A methionine on a short helix of the target sits among greasy side chains of the starting binder, beside a loop whose backbone is open to hydrogen bonding. The target is a putative transcriptional regulator with C-terminal CBS domains, from Nocardioidaceae, and its partner is an 84-residue helical minibinder. All structures and binding outcomes here are computed predictions, and none has been measured.

Target sequence: MDTENLSSAAPVRVRDIMSPQPVTVRADAPLATVARLLARHAITAVPVVDDHGRVVGVLSEADVLRHDRMGDPAMAVMGTVVALVHPETELAELRRILGTTLVKSVPVVDAADHVVGMVSRSDVVRDLVGHEAGDGPAVEQ

Starting binder, the initial lead: SEIIKQNIRILRIFLEVLPKDKFFKDFKKEYQSAPSKKAKEEVLNKFIEKNFKNLVKDLPEKDRKELREKAIRLMREKLLEELQ

The two are predicted to dock like this:
Amino acid sequence: MDTENLSSAAPVRVRDIMSPQPVTVRADAPLATVARLLARHAITAVPVVDDHGRVVGVLSEADVLRHDRMGDPAMAVMGTVVALVHPETELAELRRILGTTLVKSVPVVDAADHVVGMVSRSDVVRDLVGHEAGDGPAVEQ
Amino acid sequence: SEIIKQNIRILRIFLEVLPKDKFFKDFKKEYQSAPSKKAKEEVLNKFIEKNFKNLVKDLPEKDRKELREKAIRLMREKLLEELQ
Repeated sequence: MDTENLSSAAPVRVRDIMSPQPVTVRADAPLATVARLLARHAITAVPVVDDHGRVVGVLSEADVLRHDRMGDPAMAVMGTVVALVHPETELAELRRILGTTLVKSVPVVDAADHVVGMVSRSDVVRDLVGHEAGDGPAVEQ
Repeated sequence: SEIIKQNIRILRIFLEVLPKDKFFKDFKKEYQSAPSKKAKEEVLNKFIEKNFKNLVKDLPEKDRKELREKAIRLMREKLLEELQ
């Protein structure tokens, strides 16, 4: 079982920490729908997708707050994807991206640019804390 | 750079969706009704600049500058194709 001997030293991948069923919105979704989804899921940004699930942009809480017309479509308000990663992207590369850009979360896409997940700074921090906490006793307050 | 290649790829997907957008349809009417070649160019450039500014608003300044020339050229090419 040669792959099992490597798994203890294998780098963490984005697929290991990502949210595997991401909330997305269609390009023609009204901004009011986007605002409700962001609030319901307690997330700060959502990928915007075409009819095939391919990423066309990202829409944030800040975008919603800056825009007056809640009936306007997501694609009229959204920005491009500042950074994206793949399920096989190593955690070290993801940390570099999050550390050198202003984004708080990054879409995860397959080879055809379909959205398959979402990963945030919080997901990375949770993974770091989980490694430390999992090795020791429960911390008392 | 990889971030520029990524953004060009995503821009091409965006440009496939753009003709379905109601603001594109409004732009098309404004362009077609403009009374002169100069007025049509002003309508076109204004729409291109608005879309570019929206799309790159969260990119670092370095990446916005590097992307600008190619992104504007691709948008202009697609928009003129759709206006025919």

The first mutant has phenylalanine in place of Ile10, a residue of the binder's first helix that rests on the target's Val55, Val56 and Val81. The change decreases predicted affinity. The ring reaches the target's Leu84 and Asp113 but leaves Val56, suggesting that isoleucine fits these valines better.

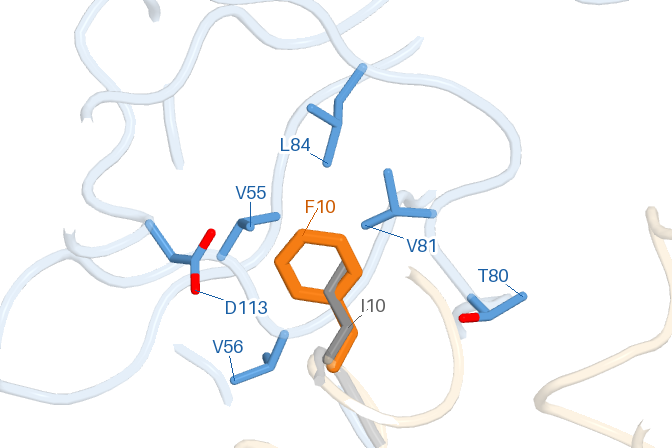
Phenylalanine (new, orange) in place of Ile10 (old, gray), with target residues in blue, including Val55, Val56 and Val81. Only one of the repeated predictions is pictured each time, with dashes for its possible hydrogen bonds; the text goes by what most predictions agree on, which may be fewer bonds.

Glutamine is tried in place of Lys57, which reaches from the third helix to form a salt bridge with the target's Asp63 and a hydrogen bond to its Val77 backbone, close to its Arg66. This is likely a far poorer binder than the current lead. Glutamine hydrogen-bonds to Asp63 and lies against Arg66, but easing the charge repulsion apparently cannot repay the lost salt bridge and backbone bond.

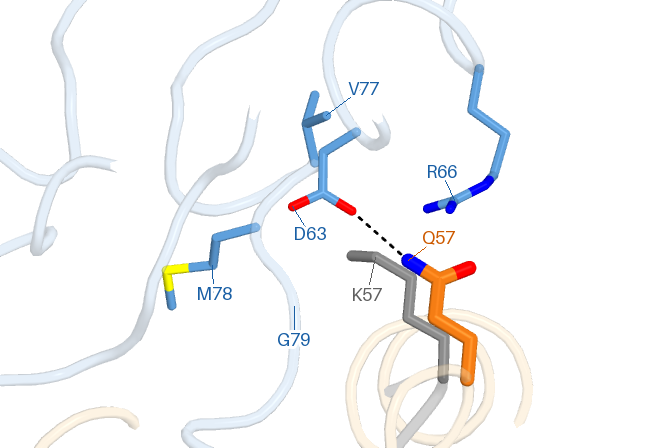
Glutamine in place of Lys57, with target Asp63, Arg66 and Val77.

In the first helix, glutamate goes in place of Gln6, which hydrogen-bonds to the target's Val81 backbone and touches its Leu84. For predicted binding, the replacement is highly detrimental. No reliable bound arrangement emerges, so the cause is uncertain, though glutamate lacks the amide that can donate a hydrogen bond to a backbone carbonyl.

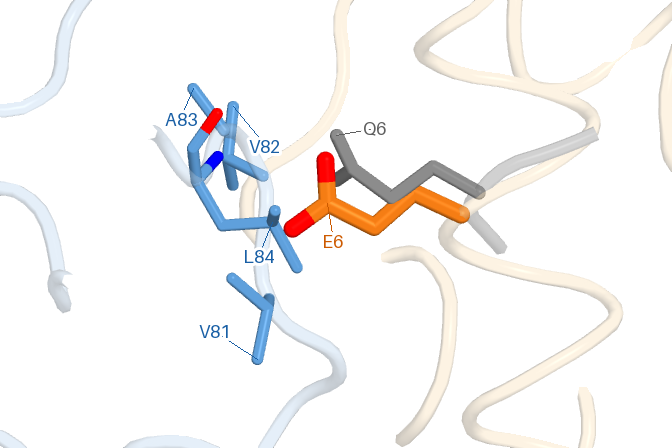
Glutamate in place of Gln6, overlaid on the lead's pose, with target Val81 and Leu84.

Another mutant carries glutamate in place of Leu55, a third-helix residue whose backbone hydrogen-bonds to that of the target's Thr80. The modelled association deteriorates sharply. Glutamate only grazes the target's Val81, and the backbone pairing disappears, as does the bond from binder Asn54 to target Ala76. The side chain may therefore influence how the backbone is seated.

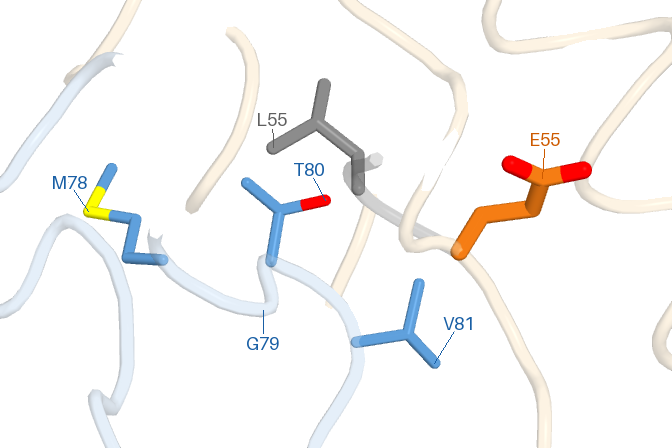
Glutamate in place of Leu55, with target Gly79, Thr80 and Val81.

The binder's Leu18, in the first helix, leans on the target's Met75, the methionine amid the greasy side chains. With lysine in place of Leu18, the complex is predicted to be much weaker. The mutant cannot be placed with confidence, but a charge is plausibly unwelcome in this nonpolar cluster.

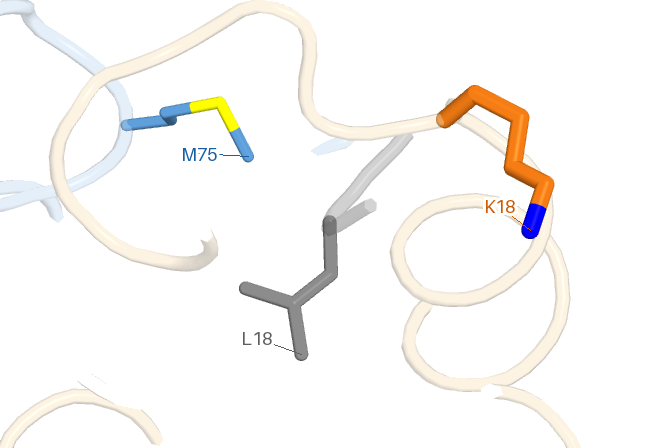
Lysine in place of Leu18, overlaid on the lead's pose, with target Met75.

When isoleucine is introduced in place of Leu55, the backbone partner of the target's Thr80, predicted binding declines steeply. Isoleucine merely brushes Thr80, while the binder's Lys57 loses its bond to target Val77 and its Leu59 leaves Thr80. Since both a charged residue and leucine's own isomer disrupt the pairing, leucine's shape probably matters beyond its hydrophobicity.

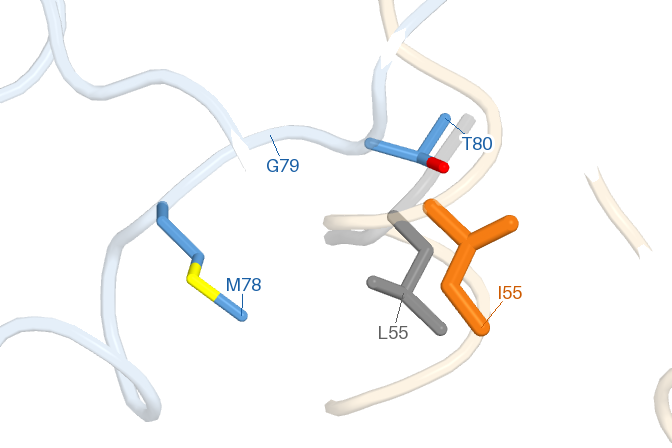
Isoleucine in place of Leu55, with target Met78, Gly79 and Thr80.

Next comes arginine in place of Phe14, whose ring projects from the first helix onto the target's Met75 and Met78. The change greatly decreases computed affinity. Arginine still touches Met78 and hydrogen-bonds to its backbone, but abandons Met75. The sulfur-containing, nonpolar side chains appear to prefer an aromatic face.

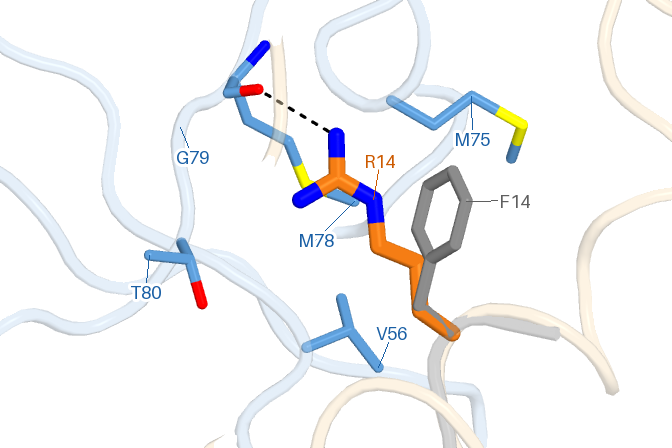
Arginine in place of Phe14, with target Met75 and Met78.

In the loop after the third helix, alanine goes in place of Leu59, which covers the target's Thr80 and Val82. The result is likely a poorer binder than the current lead, still the starting design. Alanine makes no lasting contact, and the binder's Asn7 and Lys57 lose hydrogen bonds, so leucine's bulk may steady the surrounding interface.

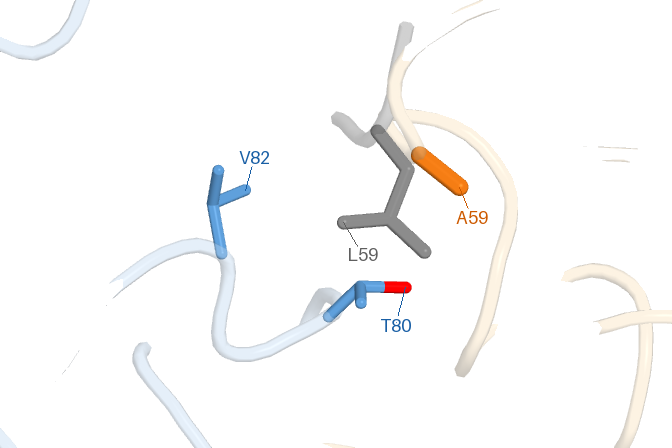
Alanine in place of Leu59, with target Thr80 and Val82.

Arginine is tried in place of Ile13, a first-helix residue lying against the target's Arg54 and Val56. For predicted binding this is beneficial, and the mutant becomes the current lead. Arginine keeps those contacts and adds, on the target, a salt bridge with Asp113, a hydrogen bond to the Val55 backbone and contact with Asp50. These presumably outweigh both repulsion from Arg54 and the loss of its salt bridge with binder Glu16.

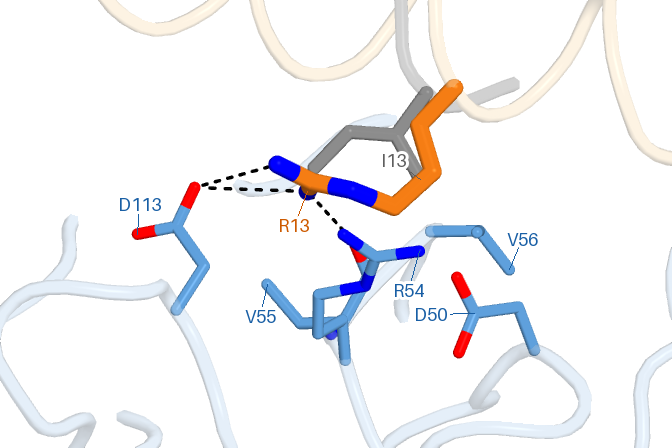
Arginine in place of Ile13, with target Arg54, Val55 and Asp113.

Alanine in place of Leu59, the loop residue over the target's Thr80 and Val82, is now tested in the lead carrying Arg13. The modelled association deteriorates severely. Alanine just skims Val82, the binder shifts on the target, and Arg13 loses target Val56, again suggesting that leucine helps hold the binder in position.

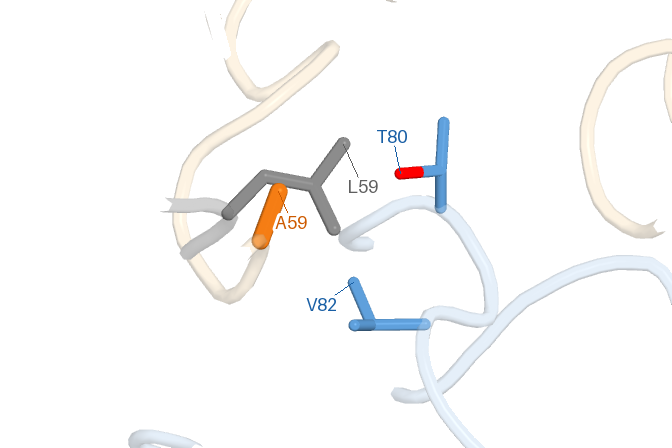
Alanine in place of Leu59 in the Arg13 binder, with target Thr80 and Val82.

In the second helix, tyrosine goes in place of Phe23, which in the current lead touches the target's Ala76. The predicted complex is tighter, and the replacement is kept. Tyrosine spreads across the target's Pro73, Met75 and Ala76, while the binder's Val17 and Leu18 let go of Met75. Broader packing by the ring may be responsible, as no hydrogen bond from its hydroxyl to the target appears.

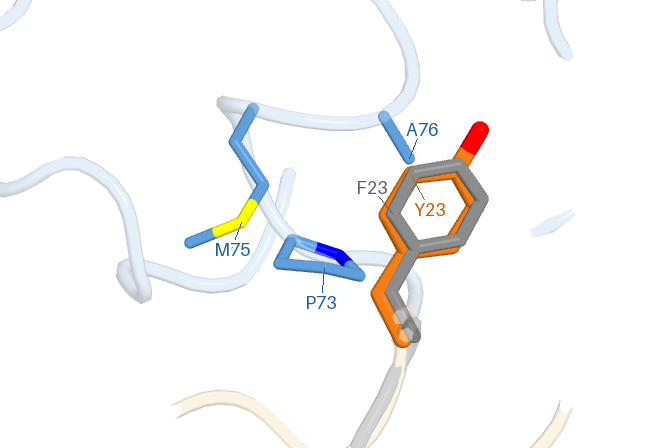
Tyrosine in place of Phe23, with target Pro73, Met75 and Ala76.

Lysine is then put in place of Arg13, which pairs with the target's Asp113, bonds to its Val55 backbone and touches its Asp50, Arg54 and Val56. Predicted binding declines relative to the current lead. Lysine retains the salt bridge and the Arg54 contact but loses the rest, implying that arginine's broad guanidinium group supplies more than charge.

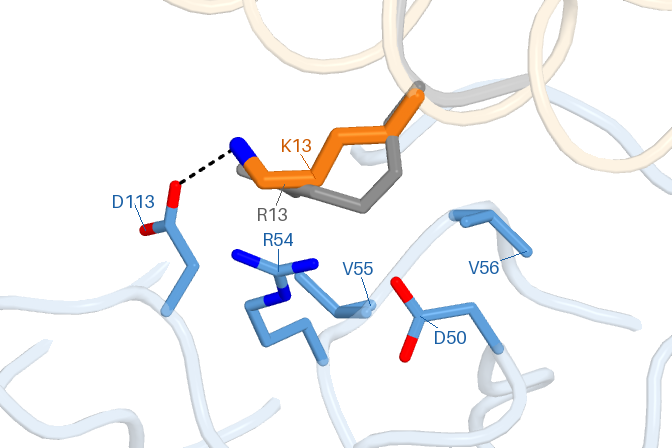
Lysine in place of Arg13, with target Arg54, Val55 and Asp113.

A further mutant has alanine in place of Val17, a first-helix residue that abuts the target's Asp50. The change decreases expected affinity. Alanine loses Asp50 and scarcely reaches the target's Met75, so a methyl group is probably too small for this space.

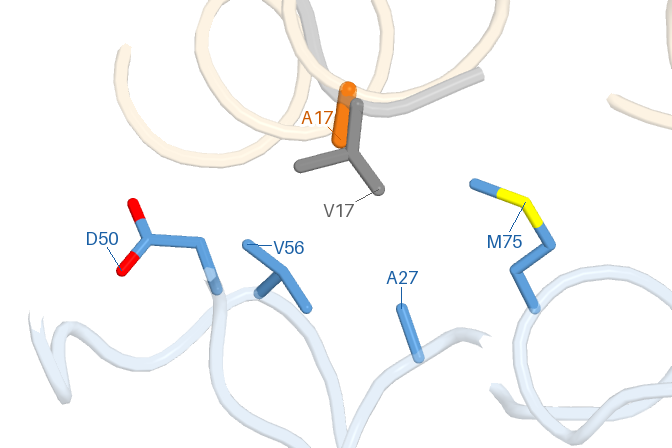
Alanine in place of Val17, with target Asp50 and Met75.

Also in the first helix, tyrosine goes in place of Asn7, which touches and hydrogen-bonds to the target's Thr80. This is likely a better binder than the current lead, and it takes over that role. The ring lies across the target's Thr80 and Val82, and the residue hydrogen-bonds to the Val82 backbone. Tyrosine seems well suited to a loop offering both nonpolar surface and free backbone groups.

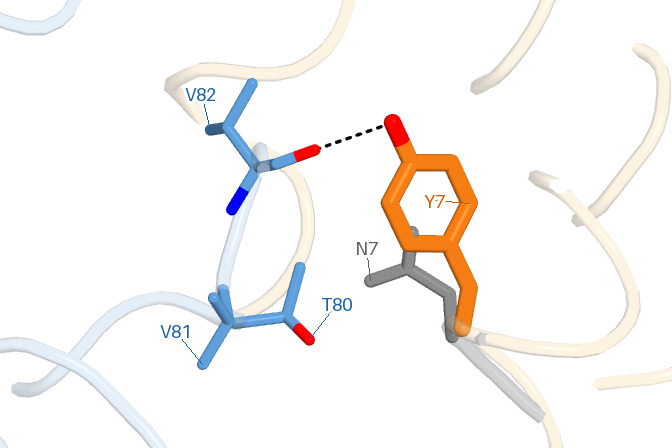
Tyrosine in place of Asn7, with target Thr80, Val81 and Val82.

Proline is tried in place of Leu55, whose backbone still pairs with the target's Thr80. For computed binding, this is strongly detrimental. Proline keeps no stable contact, and binder Gln6 loses its bond to target Val81. Proline lacks an amide hydrogen and distorts helices, so, like glutamate and isoleucine, it probably fails to present the backbone as leucine does.

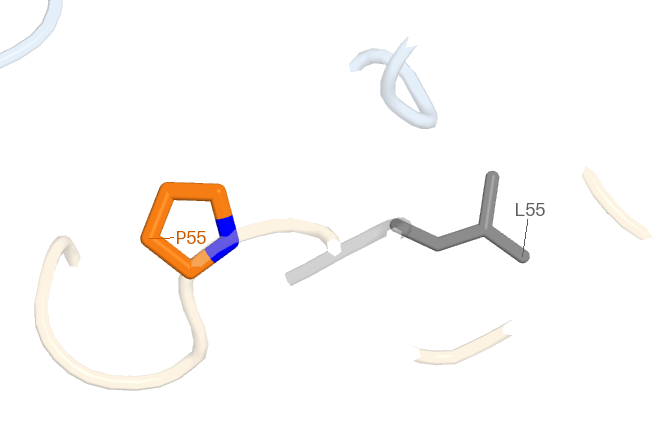
Proline in place of Leu55, with the earlier binder overlaid on the mutant's pose.

With methionine in place of Val17, the binder's contact with target Asp50, the modelled association deteriorates. Methionine keeps Asp50 and also reaches the target's Ala27, Val56 and Met75, but the binder's Tyr23 trades target Pro73 and Met75 for Asp72. The longer chain may displace that ring, leaving valine an apparent compromise between too little bulk and too much.

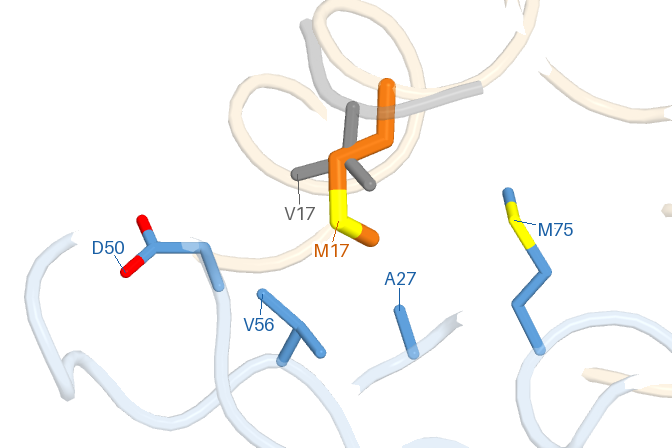
Methionine in place of Val17, with target Ala27, Asp50, Val56 and Met75.

The best design overall carries tyrosine in place of Asn7, arginine in place of Ile13 and tyrosine in place of Phe23. It is predicted to bind far better than the starting design, through a confidently modelled interface.

Final binder: SEIIKQYIRILRRFLEVLPKDKYFKDFKKEYQSAPSKKAKEEVLNKFIEKNFKNLVKDLPEKDRKELREKAIRLMREKLLEELQ

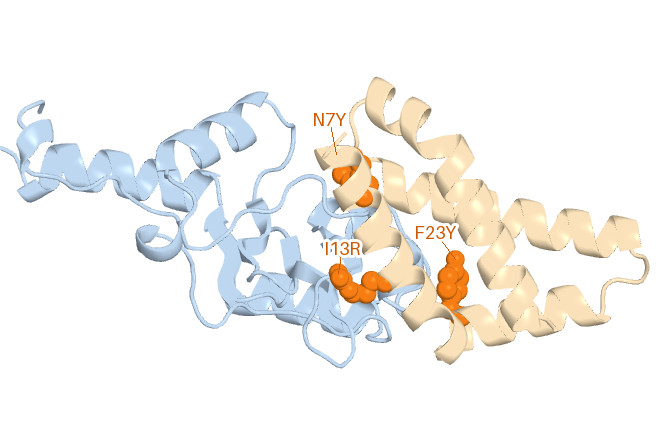
The final complex, with the target pale blue, the binder pale orange and its changed side chains, Tyr7, Arg13 and Tyr23, as orange spheres.

The predictions favor a binder that follows the target from Met75 to Val82, bonding to its backbone while covering its side chains. On the binder, this calls for an amide at position 6, tyrosines at 7 and 23, an aromatic ring at 14, and leucines at 55, for the backbone pairing, and at 59, for packing. Moderately sized aliphatic residues suit the first helix, as with Ile10, Val17 and Leu18. The target's Asp113 and Asp63 are best met by the binder's Arg13 and Lys57, each combining a salt bridge with a hydrogen bond to the target's backbone.

The same predictions disfavor glutamate at binder position 6, positive charge at 14 or 18, loss of charge at 57, lysine for arginine at 13, trimming at 17 or 59, and every replacement tried at 55. Extra bulk at 10 or 17 is also best avoided, since both larger side chains touch more of the target yet lower the predicted affinity.